A lone phenylalanine, the only aromatic side chain in the site, sits on a helix of the class IV aminotransferase from Clostridium cochlearium, among small, polar and aliphatic neighbours. The binder directed at this surface is a 113-residue nanobody. Every structure and outcome here comes from prediction, and none has been measured.

Target sequence: MIMFGKYYILNNNIKNLREFDDNIIKGRNTIYEVLKVERGVPLLLEDHIKRLKSTSKLTNLEIWLEESFIEESIKKLIEKNQVEQGSLKFLLNFENKDFICYFEGITFPSEEDFKEGVSTALYNKERENPNAKVLNQEFRKDLDKFIKDKGIFEAILVDRNGFITEGSKSNVFMVKGDKLITTPSKAVLPGITRKQVLDICNELNISVVEKYVNYKELKEVDGIFISSTPFDVLPVKNVDKINFKSSQNSFIVAIMNKYNERIDNYINTKK

Starting nanobody: EVQLVESGGGVVQPGGSLRLSCVASRIISKGHIRAWYRQTPGNQRDWLATITDQGNPQYADSVKGRFTVSRDNAKNTVYLQMNSLRPEDTALYYCRDILETYWGQGTLVTVSS

Predicted structure:
């Protein structure tokens, strides 16, 4: 596991990251959230808390912490590590009643990645509980290894019927003509950025079709992008050997620009 | 506040060409994307083409290879060059800024003998 910064939080205590024991995050019945910190602001925190509550209901794990405690812990960790940009992960381990909050060491997309798009590949794997953000280290470890071995940015998951579902850390959107296509909500993780994308499409009157797309149909798609909290709206330049001019697609560019505007407004409102 | 004015429509024979223009009433700011649509009586507007502020075009399958979208940011103008026109291209043609929600008045194209 890769971590970033000097400190993490365990319950009420700010601790040195050098003391981090991986065992505190390996318990069963652990739910989690990952949010992006940008210019010192935890982005879309309200939506992340709402999703945490939804996960709690779906898994029948009753949250023992006040929302204010979680929010204050996040702010404190940002201040203590003096983070301007980072990926913040927090976990509720119900086995031990532990709250853990730390910065992940991830590689954010570069300006070139947004300008050109990123490489992806198909991976045959299904999430056990697609609508709940529950920690599954074996699932994550397999996907991270595949991504590393292929030298790609993200894996695109394909279910047992050959349908594209989501990325390993993201939601997947396809563009055909003036229509956006994405997997039905019931079949994927309820992405915070996915919700922003759908709201943007509604605002811009871009038609969205929620349907399953077989991987064999990818060559008929005009562009692909992925969305997630750490990756924003990120164009995909290829899936395996199929190339896409996603970063030049008018609808993808429009969605990216509107998303960036919303994030800028969010940050300005929080400062 | 931004008004889009389509022009260049008219009557043309099958196989002919027309160039439509879409002029914005205000300076086109960075990030604005122009789209062309058309509408026949009793039908919804069909998307035809878009162009980004960087000049990257996209086309509907029905017009790919026959229509070309381009822009001149200095003149606040987007063009639709229509070649090899067919009777089924007869429609009212609209220009729209994809980041805005308003429509222009349109310009009528009639393709007939």
């Amino acid at each position: 596991m890769i971590m970033f910064g000097k400190y993490y939080i365990l319950n009420n205590n700010i601790k040195n990251l050098r003391e981090f024991d991986d065992n505190i995050i390996k318990g069963r019945n652990t739910i989690y959230e990952v949010l992006k910190v940008e210019r010192g602001v935890p982005l879309l925190l309200e939506d992340h808390i709402k999703r945490l509550k939804s996960t709690s209901k779906l898994t029948n794990l009753e949250i023992w912490l006040e929302e204010s405690f979680i929010e204050e812990s996040i702010k404190k960790l940002i201040e203590k590590n003096q983070v301007e940009q980072g990926s913040l992960k927090f976990l509720l381990n119900f086995e031990n009643k532990d709250f853990i909050c730390y910065f992940e060491g991830i590689t954010f997309p570069s300006e070139e990645d947004f300008k050109e798009g990123v490489s992806t590949a198909l991976y045959n794997k299904e999430r056990e509980n697609p609508n709940a953000k529950v920690l599954n280290q074996e699932f994550r470890k397999d996907l991270d290894k595949f991504i590393k071995d292929k030298g790609i940015f993200e894996a695109i998951l394909v279910d047992r019927n050959g349908f594209i579902t989501e990325g390993s850390k993201s939601n997947v959107f396809m563009v055909k003509g003036d229509k956006l296509i994405t997997t039905p909500s019931k079949a994927v993780l309820p992405g915070i950025t996915r919700k922003q994308v759908l709201d943007i499409c509604n605002e811009l009157n871009i038609s969205v079709v929620e349907k399953y797309v077989n991987y064999k149909e990818l060559k008929e798609v005009d562009g692909i992008f992925i969305s997630s909290t750490p990756f924003d709206v990120l164009p995909v330049k290829n899936v395996d050997k199929i190339n896409f001019k996603s970063s030049q697609n008018s609808f993808i560019v429009a969605i990216m620009n509107k998303y960036n505007e919303r994030i800028d407004n969010y940050i300005n409102t929080k400062k | 506040e931004v008004q889009l004015v389509e022009s260049g429509g008219g009557v043309v024979q099958p196989g002919g060409s027309l160039r439509l223009s879409c002029v914005a009433s205000r300076i086109i700011s960075k990030g604005h994307i122009r789209a062309w649509y058309r509408q026949t009586p009793g039908n919804q507007r069909d998307w035809l083409a878009t162009i980004t502020d960087q000049g990257n075009p996209q086309y509907a399958d029905s017009v790919k290879g026959r229509f070309t979208v381009s822009r001149d940011n200095a003149k606040n103008t987007v063009y639709l060059q229509m070649n090899s026109l067919r009777p089924e291209d007869t429609a009212l043609y609209y220009c729209r800024d994809i980041l805005e929600t308003y429509w222009g008045q349109g310009t009528l194209v009639t393709v007939s003998s």

Numbering runs sequentially along each chain and follows no antibody scheme. At the start, the binder's Trp47, Thr50 and Ile98 rest against that phenylalanine, the target's Phe251.

## Design 1: position 58

In the model, glutamine 58 to arginine makes the binder much less sticky toward the target. Gln58, in CDR2, packs against the target's Asn249 and hydrogen bonds to it. The variant has no reliable pose, perhaps because arginine is too long for this polar contact.

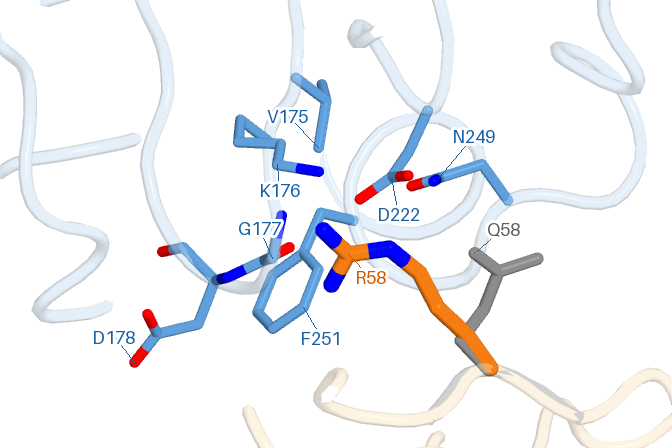
Glutamine 58 to arginine, overlaid on the earlier pose, with the old side chain gray, the new one orange and target residues including Asn249 and Phe251 blue. Each close-up shows one of several predicted models, with close polar atoms joined by dashes; only those that persist from model to model count as bonds in the text.

## Design 2: position 98

The isoleucine 98 to alanine variant is predicted to bind far less tightly than the starting design. Ile98, in CDR3, leans on the target's Phe251. Alanine probably leaves too little hydrophobic surface against the ring, and the complex cannot be modelled with confidence.

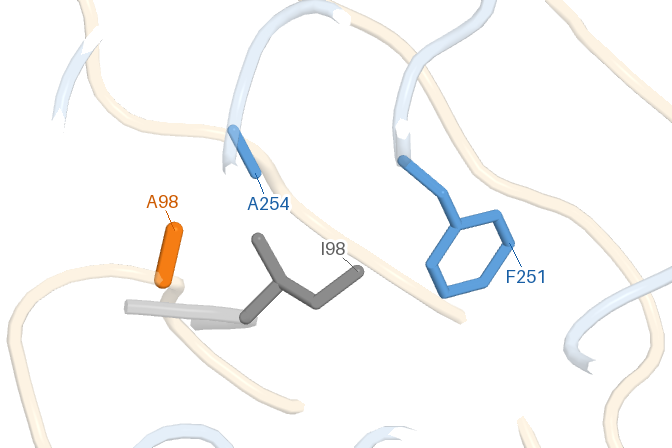
Isoleucine 98 to alanine, overlaid on the earlier pose near the target's Phe251 and Ala254.

## Design 3: position 99

Leucine 99 to lysine is expected to leave the binder less able to bind. Leu99, in CDR3, covers the target's Leu204 and Ala254. A charge likely suits this nonpolar patch poorly, and the variant's placement is uncertain.

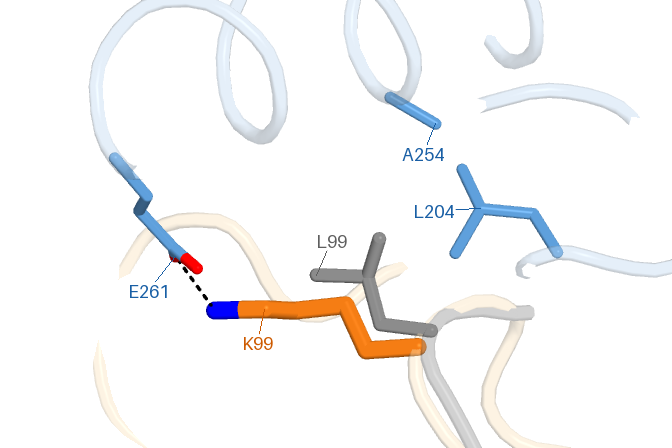
Leucine 99 to lysine near the target's Leu204, Ala254 and Glu261.

## Design 4: positions 51 and 56

Together, isoleucine 51 to leucine and asparagine 56 to arginine make the modelled binder much less sticky. In the original CDR2, Ile51 only grazes the target's Ser250, while Asn56 rests on its Gln248. No dependable pose emerges, and either substitution could be responsible.

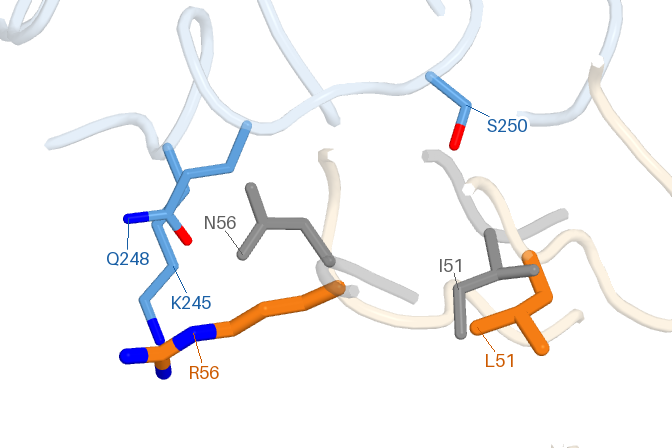
Isoleucine 51 to leucine and asparagine 56 to arginine near the target's Lys245, Gln248 and Ser250.

## Design 5: position 52

The threonine 52 to serine variant is computed to bind about as tightly as the starting design. Thr52, in CDR2, packs against the target's Ser250 and Val253, whereas serine just brushes Ser250. The binder's Thr50 loses its hydrogen bond to Ser250, but Gln58 bonds there instead and Tyr37 bonds to the target's Asp178, so gains may offset losses. Thr52 stays.

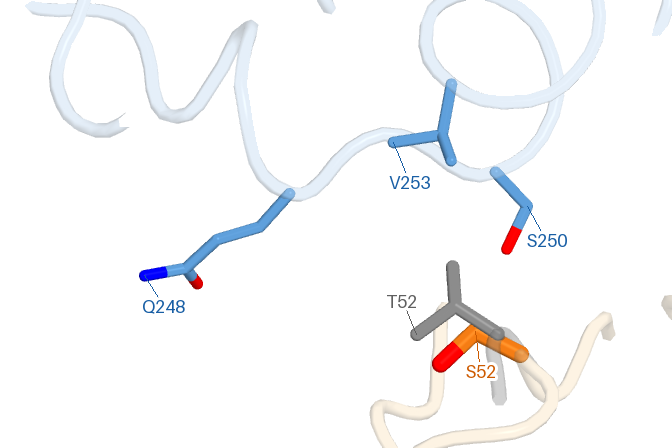
Threonine 52 to serine near the target's Gln248, Ser250 and Val253.

## Design 6: position 101

Threonine 101 to asparagine is predicted to leave the binder better able to bind. Thr101, in CDR3, skims the target's Glu203, and asparagine extends that light touch to Leu204 and Asn205, a mostly polar edge that may suit an amide. Hydrogen bonding to the target's Ser250 again passes from Thr50 to Gln58, but that brought no net benefit in design 5. This becomes the best design so far.

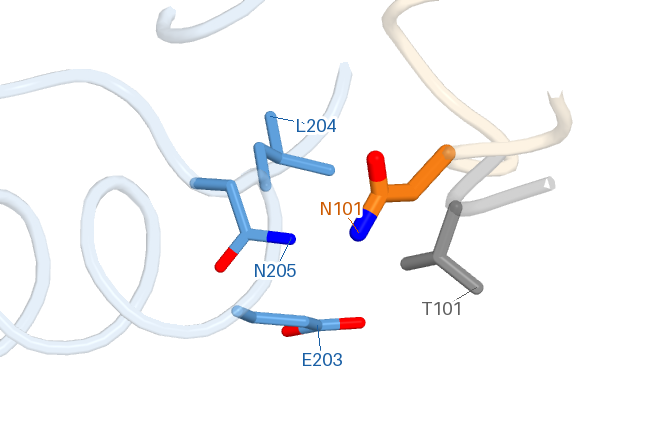
Threonine 101 to asparagine near the target's Glu203, Leu204 and Asn205.

## Design 7: positions 56 and 58

Asparagine 56 to phenylalanine with glutamine 58 to asparagine renders the modelled binder stickier. Phe56 keeps the contact with the target's Gln248, presumably offering it a broader surface. The shorter Asn58 still packs on Asn249 and bonds to the side chain and backbone of Ser250, and it adds a hydrogen bond to the Gln248 backbone. The credit cannot be divided, and both substitutions are carried forward.

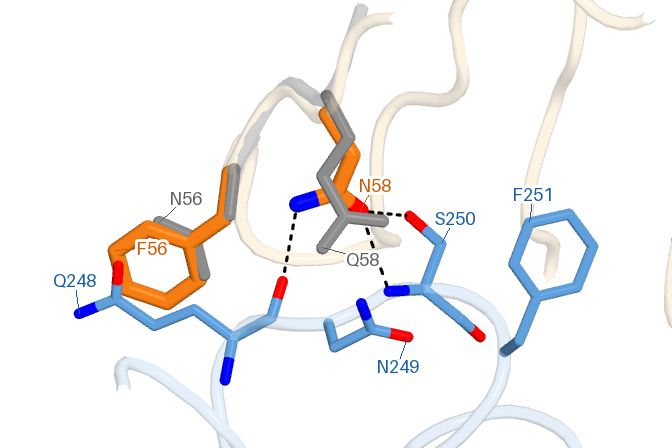
Asparagine 56 to phenylalanine and glutamine 58 to asparagine near the target's Gln248, Asn249 and Ser250.

## Design 8: positions 56 and 99

With phenylalanine 56 to leucine and leucine 99 to isoleucine, the complex is predicted to be far weaker than with the best design so far. Phe56 lies on the target's Gln248, and Leu99 by now on Ala254 and Asn257. Both replacements are hydrophobic, yet the pose becomes unreliable, suggesting that shape matters at one or both positions.

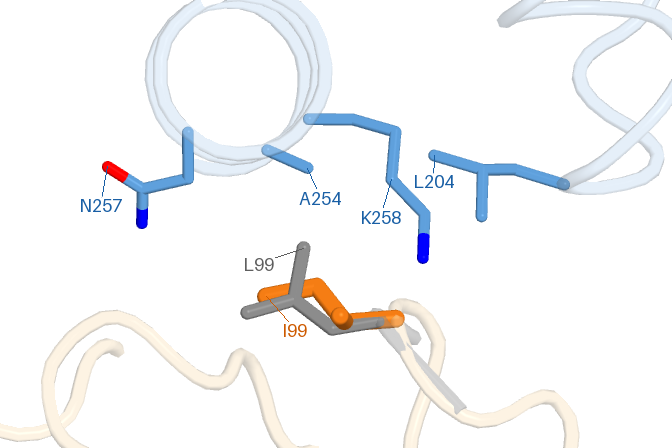
Leucine 99 to isoleucine, overlaid on the earlier pose near the target's Leu204, Ala254 and Asn257.

## Design 9: position 58

Asparagine 58 to glutamate is expected to leave the binder far less able to bind. Glutamate hydrogen bonds to the target's Asn249 and Ser250 but loses the bond to the Gln248 backbone. Unlike an amide, a carboxylate cannot donate to a backbone carbonyl, and partly burying its charge may be costly.

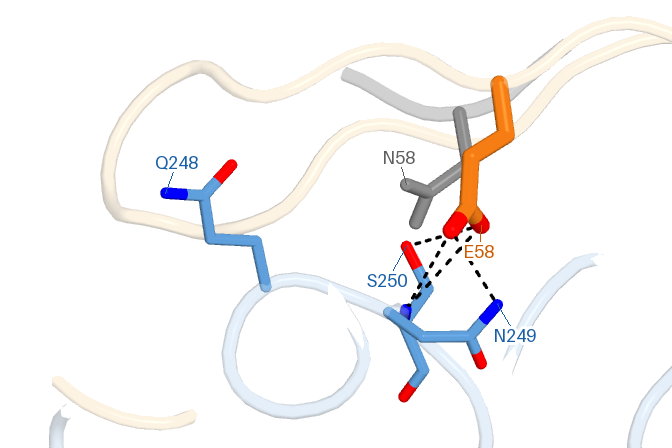
Asparagine 58 to glutamate near the target's Gln248, Asn249 and Ser250.

## Design 10: position 98

Isoleucine 98 to asparagine sharply reduces the binder's predicted stickiness. Ile98 now makes only glancing contact with the target's Leu204, Phe251 and Ala254, yet without it the model finds no trustworthy pose. Together with the alanine result, this suggests a need for nonpolar bulk, possibly to support CDR3 itself.

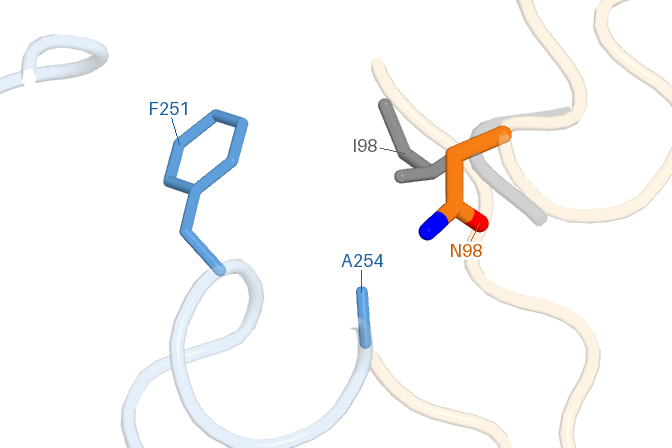
Isoleucine 98 to asparagine, overlaid on the earlier pose near the target's Phe251 and Ala254.

## Design 11: position 50

The threonine 50 to valine variant is computed to bind far less tightly than the best design so far. Both side chains pack against the target's Ser250 from CDR2. However, the binder's Asn58 loses its packing on Asn249 and its bonds to the Gln248 backbone and Ser250 side chain. Valine is nearly threonine's shape, so the hydroxyl probably helps organize this polar cluster.

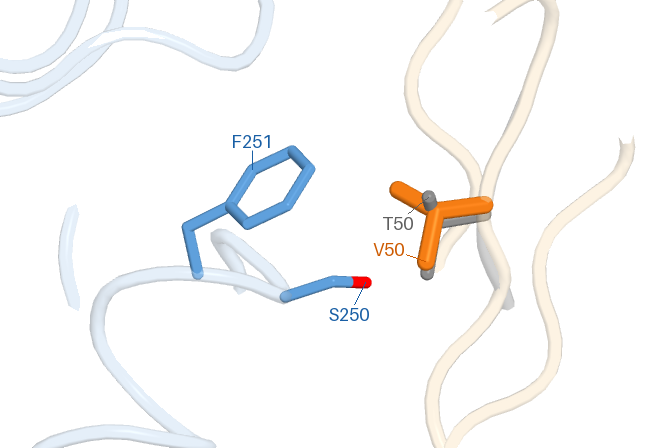
Threonine 50 to valine near the target's Ser250 and Phe251.

## Design 12: position 33

Isoleucine 33 to methionine is predicted to leave the binder less able to bind. Ile33, in CDR1, sits on the target's Val253 and Ala254, and methionine also reaches Ser250. The binder's Thr50 and Ile98 gain packing on Phe251, but Asn58 loses its hold on Asn249 and Ser250. The longer side chain may disturb contacts worth more than those it adds.

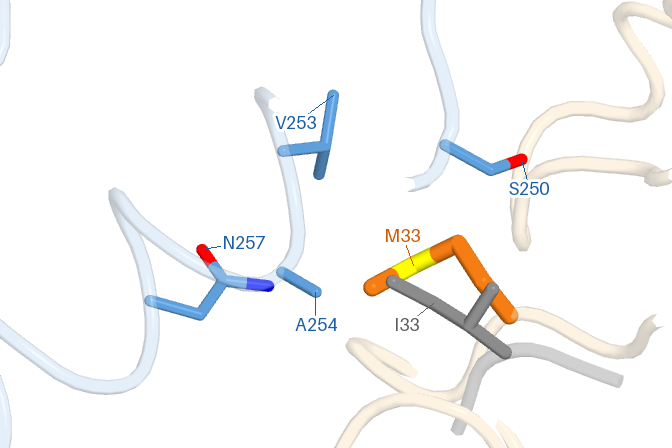
Isoleucine 33 to methionine near the target's Ser250, Val253 and Ala254.

## Design 13: position 54

In the model, glutamine 54 to glutamate makes the binder stickier. Neither side chain at this CDR2 position touches the target consistently, so contacts do not explain the gain, though longer-range electrostatics might contribute. Glu54 joins the best design so far.

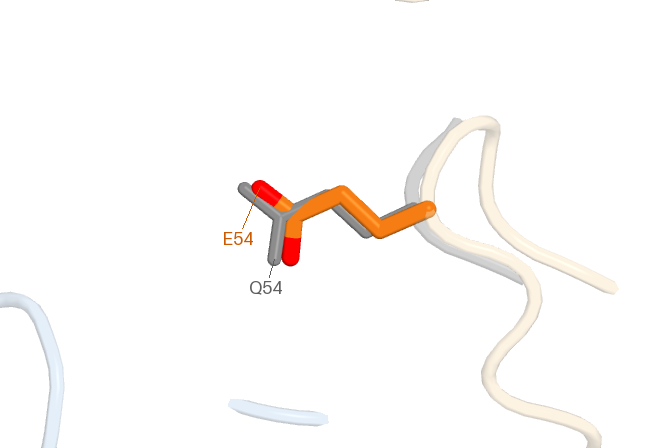
Glutamine 54 to glutamate, with no target residue close enough to draw.

## Design 14: position 51

The isoleucine 51 to alanine variant is predicted to bind far less tightly than the best design so far. Ile51 scarcely meets the target's Ser250, and alanine makes no lasting contact. The pose nonetheless moves: the binder's Ile33 slides from Val253 and Ala254 to Ser250 and Phe251, and Trp47 leaves Phe251. Ile51 likely braces CDR2 from within the nanobody.

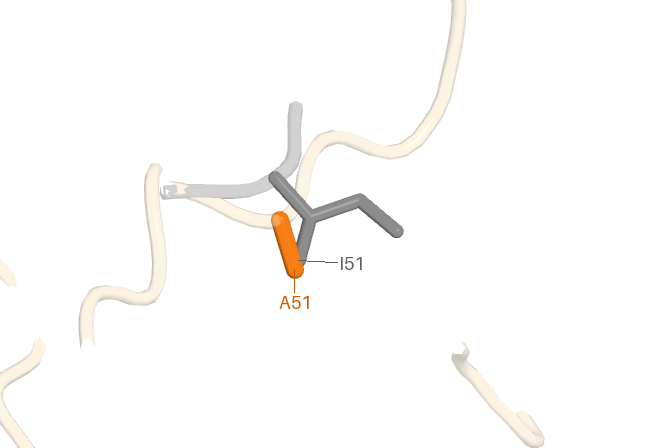
Isoleucine 51 to alanine, with the old binder overlaid on the new pose and no target residue close enough to draw.

## Design 15: position 52

Threonine 52 to leucine is expected to leave the binder less able to bind. Leucine trades threonine's contact with the target's Ser250 for Val253 and Ala254. The binder shifts, with Ile33 coming off Val253, Thr50 off Ser250 and Trp47 off Phe251. Since serine is tolerated, leucine is probably too bulky or too nonpolar here.

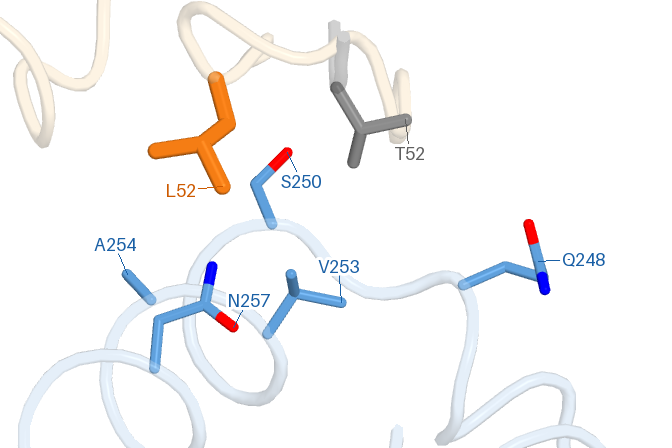
Threonine 52 to leucine near the target's Ser250, Val253 and Ala254.

## Design 16: positions 50 and 56

Threonine 50 to leucine with phenylalanine 56 to tryptophan renders the modelled binder much less sticky. In a displaced pose, Leu50 meets the target's Asp178 and Phe251 instead of Ser250. Trp56 only brushes Lys245 and Gln248, where Phe56 packed on Gln248, and the binder's Trp47 loses Phe251. The valine result casts suspicion on position 50, but the two effects are not separated.

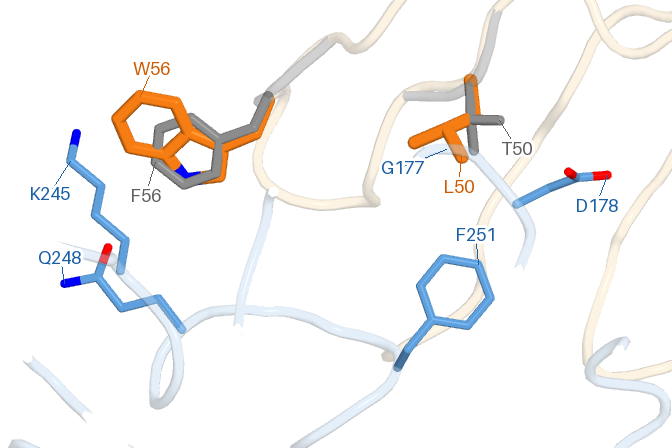
Threonine 50 to leucine and phenylalanine 56 to tryptophan, with the old binder overlaid on the new pose, near the target's Asp178, Gln248 and Phe251.

## The final design

Design 13 is the best overall, carrying Glu54, Phe56, Asn58 and Asn101. It has a confidently modelled interface and is predicted to bind far better than the start.

Final nanobody: EVQLVESGGGVVQPGGSLRLSCVASRIISKGHIRAWYRQTPGNQRDWLATITDEGFPNYADSVKGRFTVSRDNAKNTVYLQMNSLRPEDTALYYCRDILENYWGQGTLVTVSS

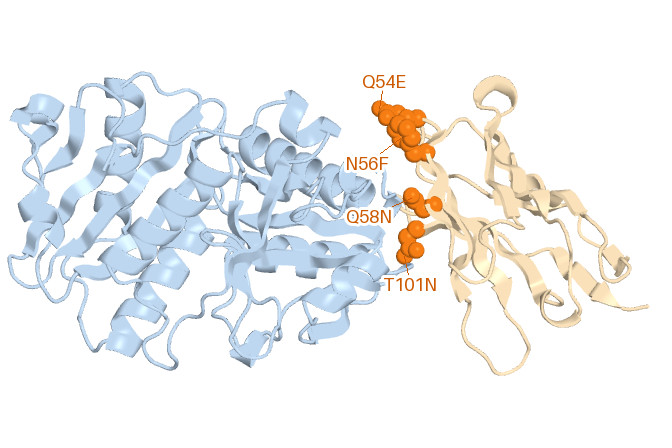
The final complex, with the target pale blue, the binder pale orange and side chains that differ from the start as orange spheres.

## What the target wants

The predictions favor a neutral amide at binder position 58, facing the target's Gln248, Asn249 and Ser250, with the best results from asparagine paired with Phe56. Beside the target's Ser250, they favor threonine at 50 and a small hydroxyl-bearing residue at 52. Along the helix, they favor the binder's hydrophobic Ile33, Ile98 and Leu99, with Ile51 as a likely internal support. Asn101 and Glu54 help at the margins for less clear reasons.

Other contacts come from positions never varied. The binder's Trp47 packs on the target's Gly177, Asp178 and Phe251, Asp61 forms a salt bridge with Lys176, and Arg96 hydrogen bonds to the Leu204 backbone.

The predictions argue against charge at binder positions 58 or 99, losing the hydroxyl at 50, shrinking 51 or 98, and enlarging 33 or 52. New contacts appear to be a poor trade when they displace Asn58 or pull Trp47 away from the target's Phe251.